# Mutating a minibinder against a DUF6265 protein

The target is a DUF6265 domain-containing protein from Erythrobacteraceae, and the sequence here may be just one domain of it. The binding site is a stretch of beta strands and nearby loops, mixing hydrophobic and charged side chains.

Target sequence: MLLKDEAMIHQFFAIALIFAATTPPSETDFQPGSYSETVKLANLNWLTGAWEGEGIDGALATEVYSAPAGNQMVGHFRQLAPDGSVMFYELITIVQVGETIEYRLKHFDPDLSGWEEKAEVRRFPLLATLRDKWIFDGLIIRRETNDRMQISVRVKNESGSTENLDFNYRRL

Starting 68-residue minibinder: MSEYEVWAEKMKDIILIMVKKKGSKKPIAAVVIELTEEGVNLYTKNGKRLAYVDIDGDNVKIKVFKNE

The two are predicted to dock like this:
């Protein structure tokens, strides 16, 4: 989510300044550039399988992921409408790209006609990882338990504002 | 003028402090901020814990973690 105004930016910078003002880090404990690590697709092995939960407008959503093979996980997402019909679905890959991973997808109508052009792919490069979170640029995968996870997606509406869509999943 | 661009990106309880050096093609997440009910965690982009901030009324308590 992008910050909606400059007041929120100032709030976050004030928090960072409090850190700097109270206790500057020891120069011996800080090594610039030492933060990089290889992120392996295999660290998402737990994501393999089928997941179900409430999605858009509270209607059922599902996601399915293959186990990693060929440096990719392949999956799909399906969003139902409240009346139970298919609203749309996605074909997903999570791919190993050098020392990092990237979440990729394309959208389809129920009749399999695609939204994106033939060579156009929605891409979410990885920005950061925490123990149970994979933070992509516009998408976060959160492992809550072996059988529960959340995917949050940042979307833009027509006004240019961003919103978060949350998919709280249980393993099937 | 700084040779760095700095901004924040928020997704729910995660705030990324993004940094881009002018002329570079890709920004990086310099700090990951995790908001919890108990306080605020700061990490590197690789998940190494840097600090914990606890706010109790008007008091701010900060614990800094050493590299081990």
């Amino acid at each position: 989510m992008l910050l909606k105004d400059e007041a929120m930016i100032h709030q976050f910078f004030a928090i960072a300044l409090i850190f700097a003002a109270t206790t500057p880090p020891s120069e011996t404990d800080f090594q610039p550039g030492s933060y990089s690590e290889t992120v392996k697709l295999a660290n998402l092995n737990w994501l393999t399988g089928a997941w179900e939960g409430e999605g858009i407008d509270g209607a059922l959503a599902t996601e399915v992921y293959s186990a990693p093979a060929g440096n990719q996980m392949v999956g799909h997402f399906r969003q139902l409408a409240p009346d139970g019909s298919v609203m749309f679905y996605e074909l997903i890959t999570i791919v190993q790209v050098g020392e990092t991973i990237e979440y990729r997808l394309k959208h389809f109508d129920p009749d399999l006609s695609g939204w994106e052009e033939k060579a156009e792919v929605r891409r979410f490069p990885l920005l950061a990882t925490l123990r149970d979170k994979w933070i992509f640029d516009g998408l976060i995968i959160r492992r809550e338990t072996n059988d529960r996870m959340q995917i949050s997606v940042r979307v833009k509406n027509e006004s240019g504002s961003t919103e978060n869509l949350d998919f709280n999943y249980r393993r099937l | 003028m700084s040779e760095y661009e700095v901004w924040a990106e928020k997704m729910k309880d995660i705030i990324l402090i993004m940094v881009k050096k002018k002329g570079s093609k890709k920004p990086i997440a310099a700090v990951v901020i995790e908001l919890t009910e108990e306080g605020v965690n700061l990490y590197t982009k690789n998940g190494k814990r840097l600090a914990y901030v606890d706010i109790d009324g008007d008091n701010v308590k900060i614990k800094v973690f050493k590299n081990e």

Every structure and binding effect below is predicted by computer, not measured. Each round applies script-chosen binder mutations to the baseline, the best design so far.

## Round 1: Ala29 to Gly, Leu42 to Glu, Ala51 to Arg

With these mutations in place, the binder is predicted to bind far worse, and they are dropped. Ala29 only grazes target Leu127, and the other two positions have no steady contact, yet the variant has no reliable docked position. Glycine and new charges may unsettle the binder's own strands.

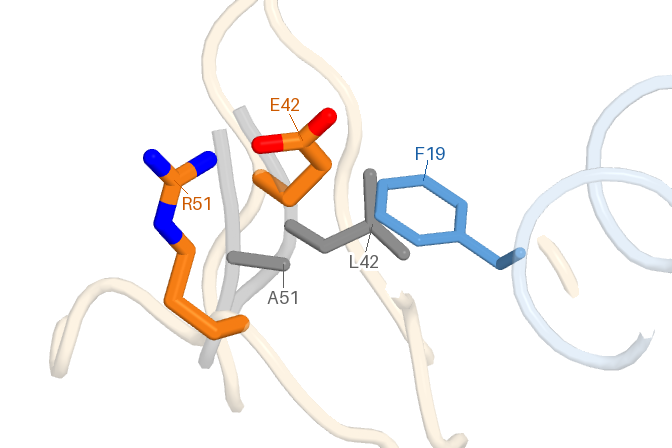
Ala51 to Arg and Leu42 to Glu near target Phe19, overlaid on the earlier pose, with old side chains gray, new ones orange and target residues blue. Dashes in these pictures mark polar contacts in a single prediction; the text goes by what most predictions agree on, which may be fewer bonds.

## Round 2: Met11 to His, Glu34 to Trp, Lys45 to Phe

Once these are introduced, predicted binding becomes much weaker, so the baseline stays. No convincing complex forms. Met11 normally packs against target Gly138, Leu139, Ile140, Ser152 and Val153, which may suit polar histidine poorly. Tryptophan cannot replace Glu34's salt bridge to target Lys133, and Lys45's packing on target Ala128 is also at stake.

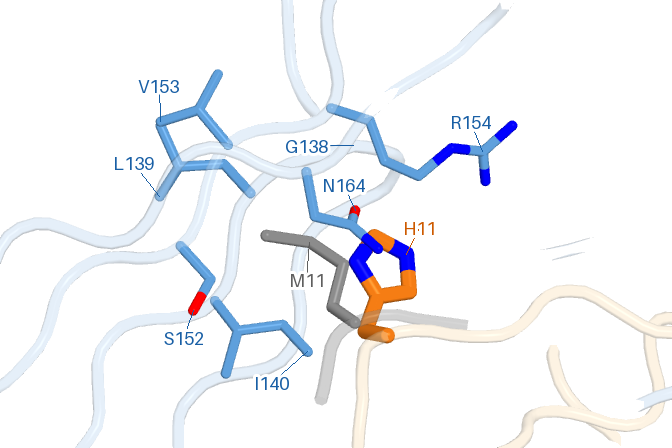
Met11 to His beside target Gly138 to Ile140, Ser152 to Arg154, and Asn164.

## Round 3: Glu34 to Lys, Leu42 to Phe, Asn46 to Ser

These mutations may render the binder far less potent than the baseline, the prediction says, and are discarded. The docking is again uncertain. Lysine at 34 would face target Lys133 with a like charge, and serine may be too short to copy Asn46's hydrogen bond to the backbone of target Tyr35.

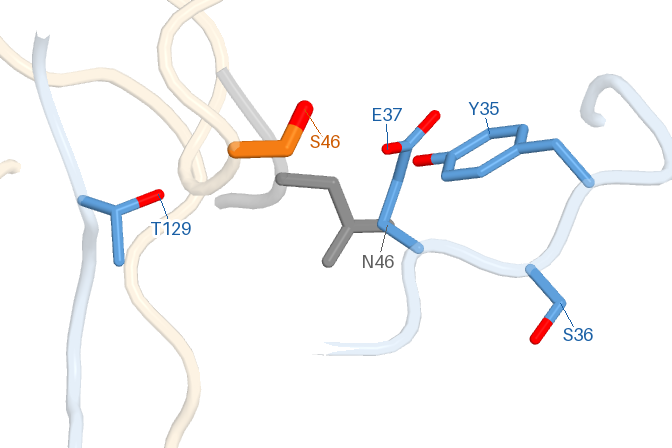
Asn46 to Ser with target Tyr35, Ser36, Glu37 and Thr129.

## Round 4: Ile15 to Tyr, Lys45 to Phe, Val60 to Phe

With this trio, the binder is expected to bind worse, and the baseline holds. Phe45 keeps the backbone hydrogen bond to target Thr129 but packs on target Gly33 instead of Ala128. Phe60 reaches target Ile15, while Tyr15 makes no steady contact. The binder shifts, perhaps to accommodate the rings, separating Met11 from target Val153 and Leu16 from target Ile135.

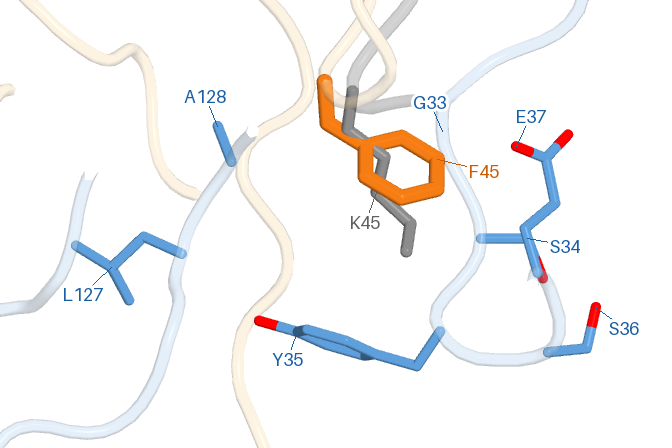
Lys45 to Phe among target Gly33 to Glu37, Leu127 and Ala128.

## Round 5: Glu9 to Leu, Asn46 to Gln

After these mutations, predicted binding is neither tighter nor weaker, and neither is kept. Leu9 gives up a salt bridge to target Arg154 but also removes a negative charge near target Asp137, effects that may offset each other. Gln46 still packs on target Glu37, and its hydrogen bond moves to the backbone of target Ser34.

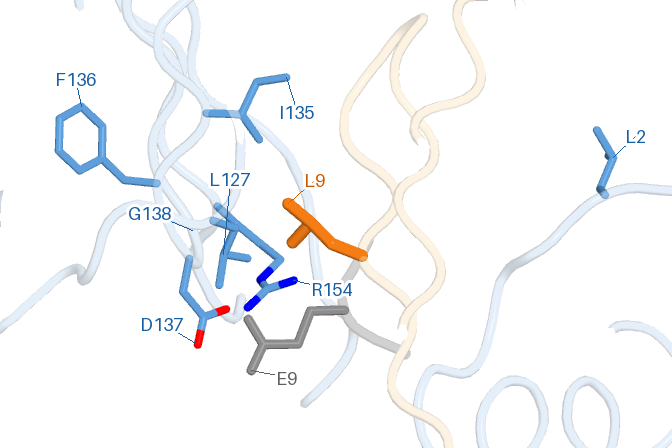
Glu9 to Leu near target Leu127 and Ile135 to Gly138, along with Arg154.

## Round 6: Lys10 to Val, Asp13 to Trp, Leu16 to Met

This set is predicted to leave the binder much less potent, and is rejected. Met16 keeps leucine's packing on target Leu127 and Ile135, and Val10 makes a backbone hydrogen bond to target Arg154. Trp13, however, forfeits the salt bridge to target Arg142 and finds no steady partner, a plausible cost. As the binder moves, Ile14 also leaves target Ile140 and Met18 leaves target Leu127.

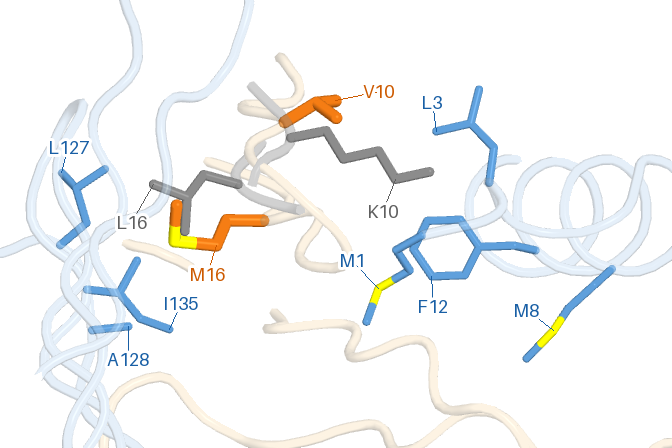
Leu16 to Met and Lys10 to Val, with target residues including Leu127, Ala128 and Ile135.

## Round 7: Asp13 to Glu, Ile28 to Thr

With this pair in place, the binder is predicted to bind better, and it becomes the baseline. Asp13 pairs only with target Arg142, whereas glutamate, one carbon longer, forms salt bridges to both Arg142 and Lys133. Binder Lys12 also settles against Arg142, though Glu9 loses its bridge to target Arg154. Position 28 has no steady contact before or after, so Glu13 is the likelier contributor, although it is not tested alone.

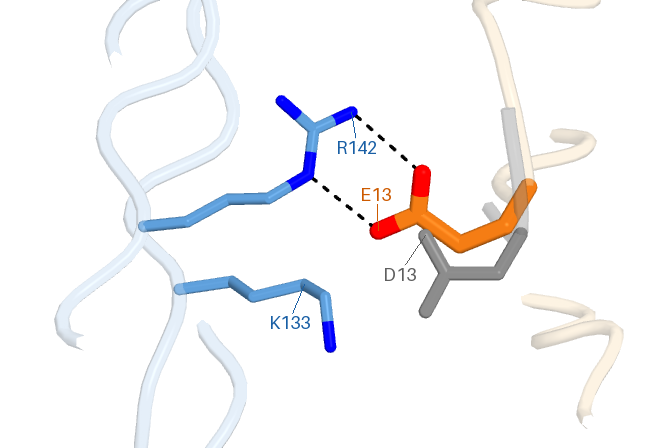
Asp13 to Glu with target Lys133 and Arg142.

## Round 8: Lys10 to Glu, Met11 to Phe

Once these are made, modelled affinity stays about level, and the baseline stands. Position 10 hydrogen-bonds to target Arg154 through the backbone, which survives the charge reversal. Phe11 covers methionine's patch and also reaches target Asn164, suggesting room for a ring, while Lys12 slips off target Arg142.

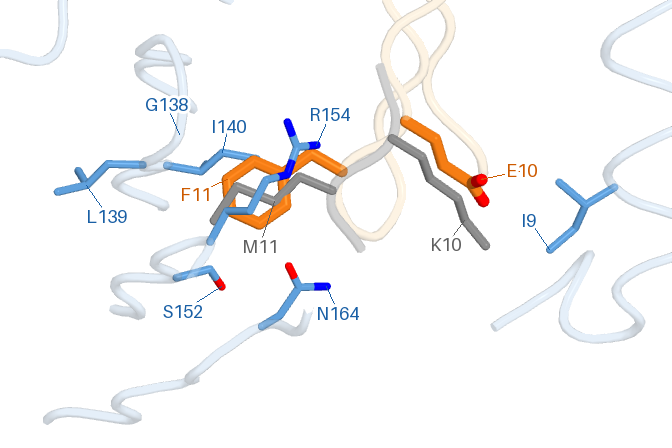
Met11 to Phe and Lys10 to Glu, with target residues including Gly138 to Ile140, Arg154 and Asn164.

## Round 9: Ile33 to Leu, Glu34 to Gln

These mutations may make the binder less potent, according to the prediction, and are set aside. Position 33 has no steady contact either way. Glu34 packs on target Leu130 and forms a salt bridge with target Lys133, but neutral glutamine only brushes them. That pairing seems worth more than relief from the nearby negative charge of target Asp132.

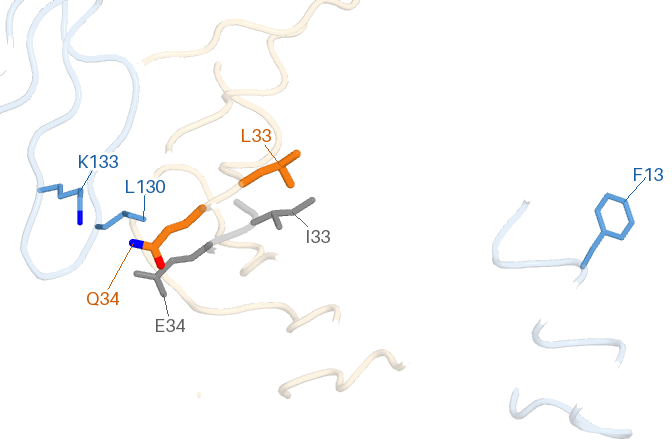
Glu34 to Gln and Ile33 to Leu with target Phe13, Leu130 and Lys133.

## Round 10: Ile17 to Leu, Asn46 to Gln, Ile55 to Glu

With these three, the binder is expected to bind about the same, so none carries forward. Asn46's packing on target Tyr35 and Glu37 gives way to glancing contact. Meanwhile binder Leu17 meets the target's own Leu17, and Glu55 meets target Met8. Gains and losses may simply balance.

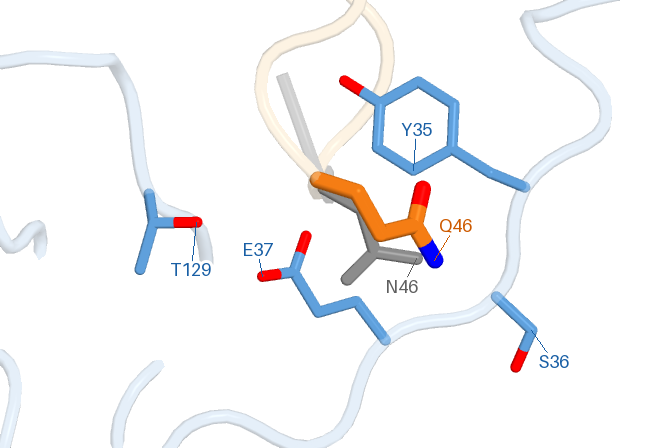
Asn46 to Gln beside target Tyr35, Ser36, Glu37 and Thr129.

## Round 11: Met11 to Ser, Asn46 to Gln, Ile55 to Arg

After these changes, predicted binding becomes weaker, and the baseline is retained. Ser11 trades methionine's broad packing for hydrogen bonds to target Arg142, and binder Ile14 loses target Ile135. Arg55 finds no steady partner, and Gln46 has already appeared in variants that held level. A small polar residue at 11 is therefore the leading suspect.

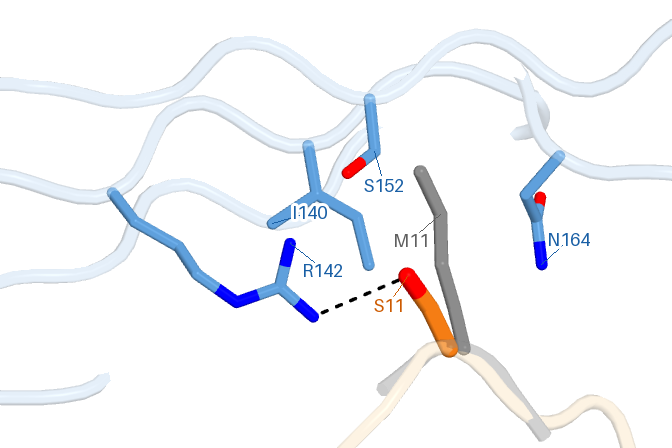
Met11 to Ser near target Ile140, Arg142, Ser152 and Asn164, with the old binder overlaid on the new pose.

## Round 12: Lys12 to Phe, Leu35 to Phe

This pair is predicted to render the binder less potent, and is not kept. Phe12 packs on target Ile140, Ser152 and Asn164 but cannot make lysine's salt bridge to target Asp166. It may also crowd Met11, which loses target Leu139, Ser152 and Val153. Position 35 has no steady contact before or after.

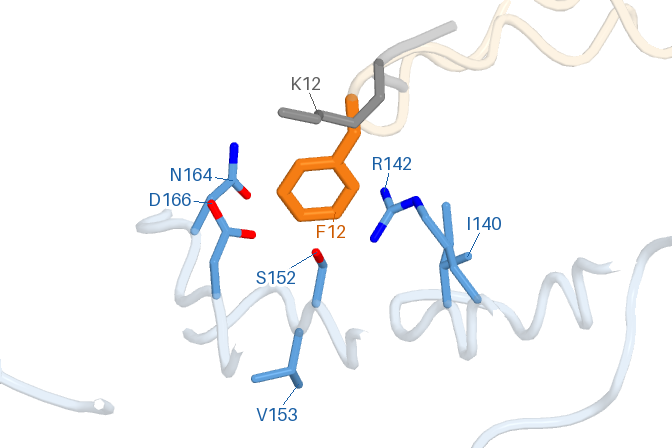
Lys12 to Phe among target Ile140, Arg142, Ser152, Val153, Asn164 and Asp166.

## Round 13: Glu9 to Asp, Val40 to Tyr, Asn46 to Phe

With these in place, the binder is predicted to bind better, and all three enter the baseline. Phe46 extends asparagine's packing on target Tyr35 and Glu37 to Ser36 and Val39, its broad ring apparently suiting this loop. Asp9 restores the salt bridge to target Arg154, though it still lies near target Asp137. Tyr40 makes no steady contact. The gain cannot be assigned to any one mutation.

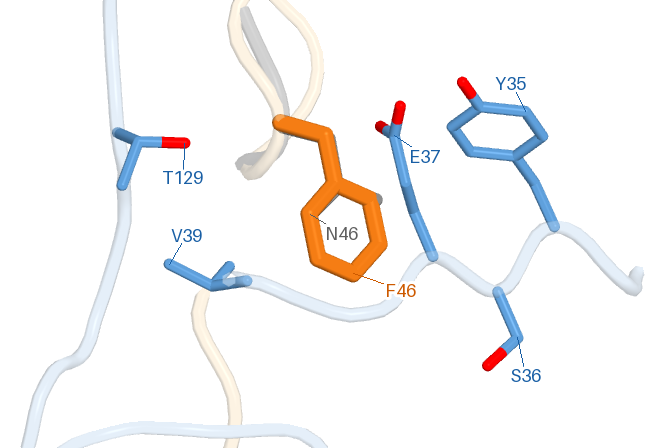
Asn46 to Phe with target Tyr35, Ser36, Glu37, Val39 and Thr129.

## Round 14: Ile14 to Val, Val32 to Arg

Once these are introduced, expected binding becomes far weaker, and both are discarded. The variant has no dependable pose. In the baseline, Ile14 rests on target Ile135 and Ile140, and Val32 on target Leu130. Shortening one and giving the other a long, charged side chain probably spoils this hydrophobic fit.

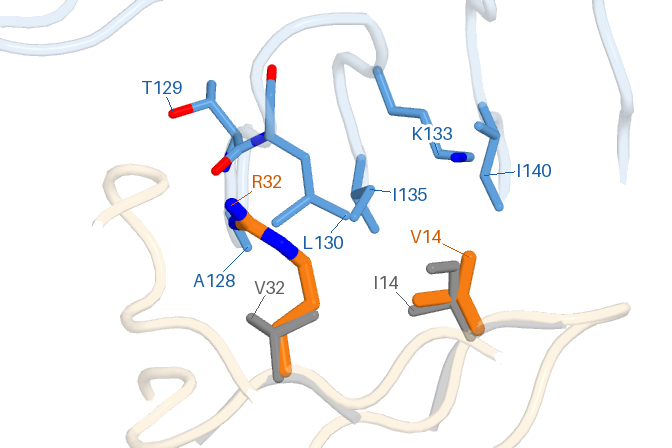
Val32 to Arg and Ile14 to Val, overlaid on the earlier pose, with target residues including Leu130, Ile135 and Ile140.

## Round 15: Met11 to Phe, Tyr43 to Phe, Lys48 to Arg

These mutations are predicted to leave the binder about equally potent, so the baseline stays. Phe43 packs on target Leu130 as tyrosine does, suggesting the hydroxyl is dispensable. Phe11 adds target Leu139, Phe46 loses target Tyr35, and position 48 remains without a steady contact.

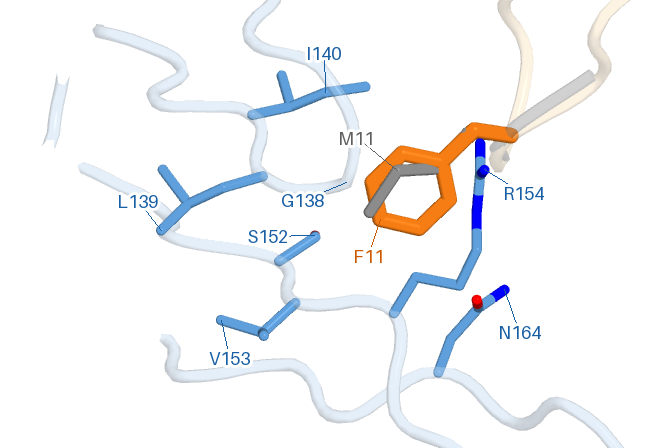
Met11 to Phe beside target Gly138 to Ile140, Ser152 to Arg154, and Asn164, with the old binder overlaid on the new pose.

## Round 16: Ala29 to Arg, Tyr43 to Val

With this pair, the binder is predicted to bind far worse, and neither is adopted. Val43 still touches target Leu130, but has much less surface to offer than a ring. Arg29 skims target Pro32 instead of Leu127. Either may drive the shift that pulls Leu16 off target Ile135 and Met18 off target Leu127.

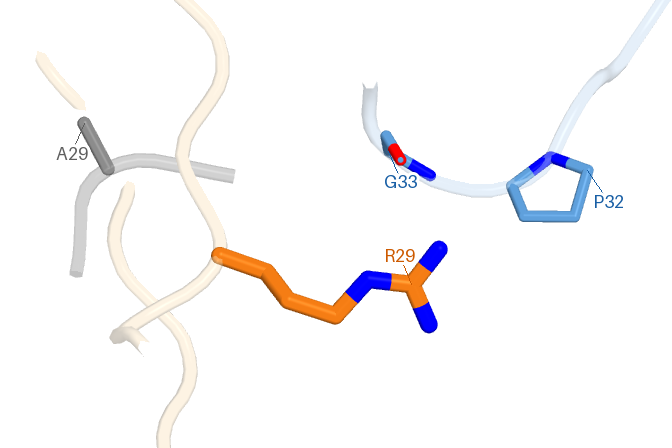
Ala29 to Arg near target Pro32 and Gly33, with the old binder overlaid on the new pose.

## Round 17: Met11 to Phe, Lys20 to Arg

After these mutations, modelled binding is essentially unchanged, as is the baseline. Phe11 again adds target Leu139, and position 20 has no steady contact. Leu16 and Met18 lose the same contacts as in round 16, so those losses alone probably do not explain that round's drop.

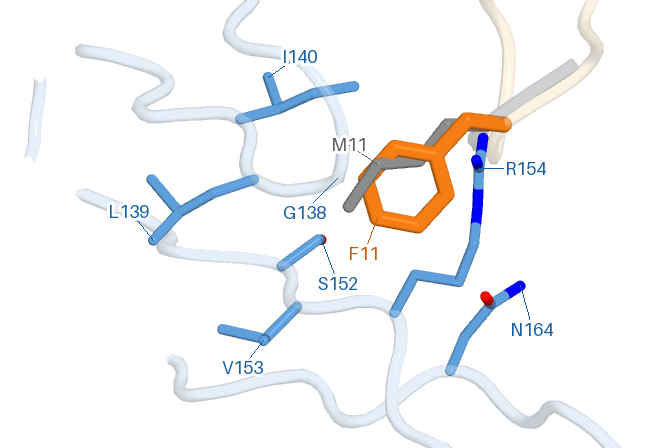
Met11 to Phe with target Gly138 to Ile140, Ser152 to Arg154, and Asn164, the old binder overlaid on the new pose.

## The best design

The round 13 design is the best overall, carrying Glu9 to Asp, Asp13 to Glu, Ile28 to Thr, Val40 to Tyr and Asn46 to Phe. It is predicted to bind far better than the start, with a confidently modelled interface.

Final sequence: MSEYEVWADKMKEIILIMVKKKGSKKPTAAVVIELTEEGYNLYTKFGKRLAYVDIDGDNVKIKVFKNE

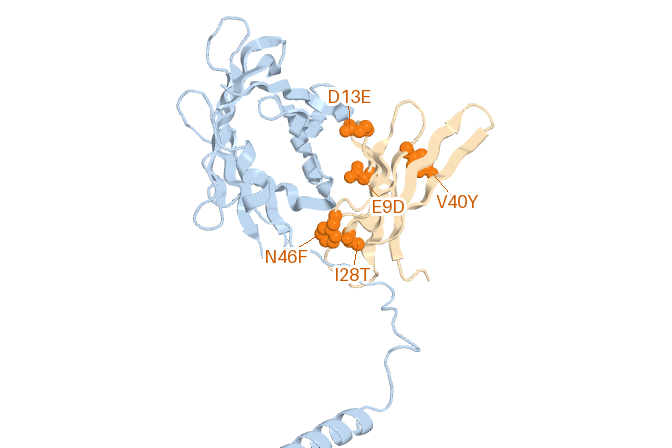
The final complex, with the target pale blue, the binder pale orange and side chains that differ from the start as orange spheres.

## What this target wants

The predictions favor a hydrophobic center. Binder position 11 suits methionine or phenylalanine, against the patch around target Ile140 and Val153. Ile14, Leu16 and Met18 cover target Ile140, Ile135 and Leu127, while Val32 and an aromatic residue at 43 rest on target Leu130.

Around that center, they favor matched charges: binder Glu13 with target Lys133 and Arg142, Glu34 with target Lys133, and Lys12 with target Asp166. Asp9 pairs with target Arg154, though an acid there appears less essential. Phe46 spreads over the target loop from Tyr35 to Val39, flanked by backbone hydrogen bonds from binder positions 45 and 47 to target Thr129.

The modelled results argue against polar residues at 11, arginine at 32, and removing the charges at 12, 13 or 34. Variants that replace Ala29 or Leu42 also fare badly, despite little direct contact there. Because every round combines mutations, these preferences remain inferences.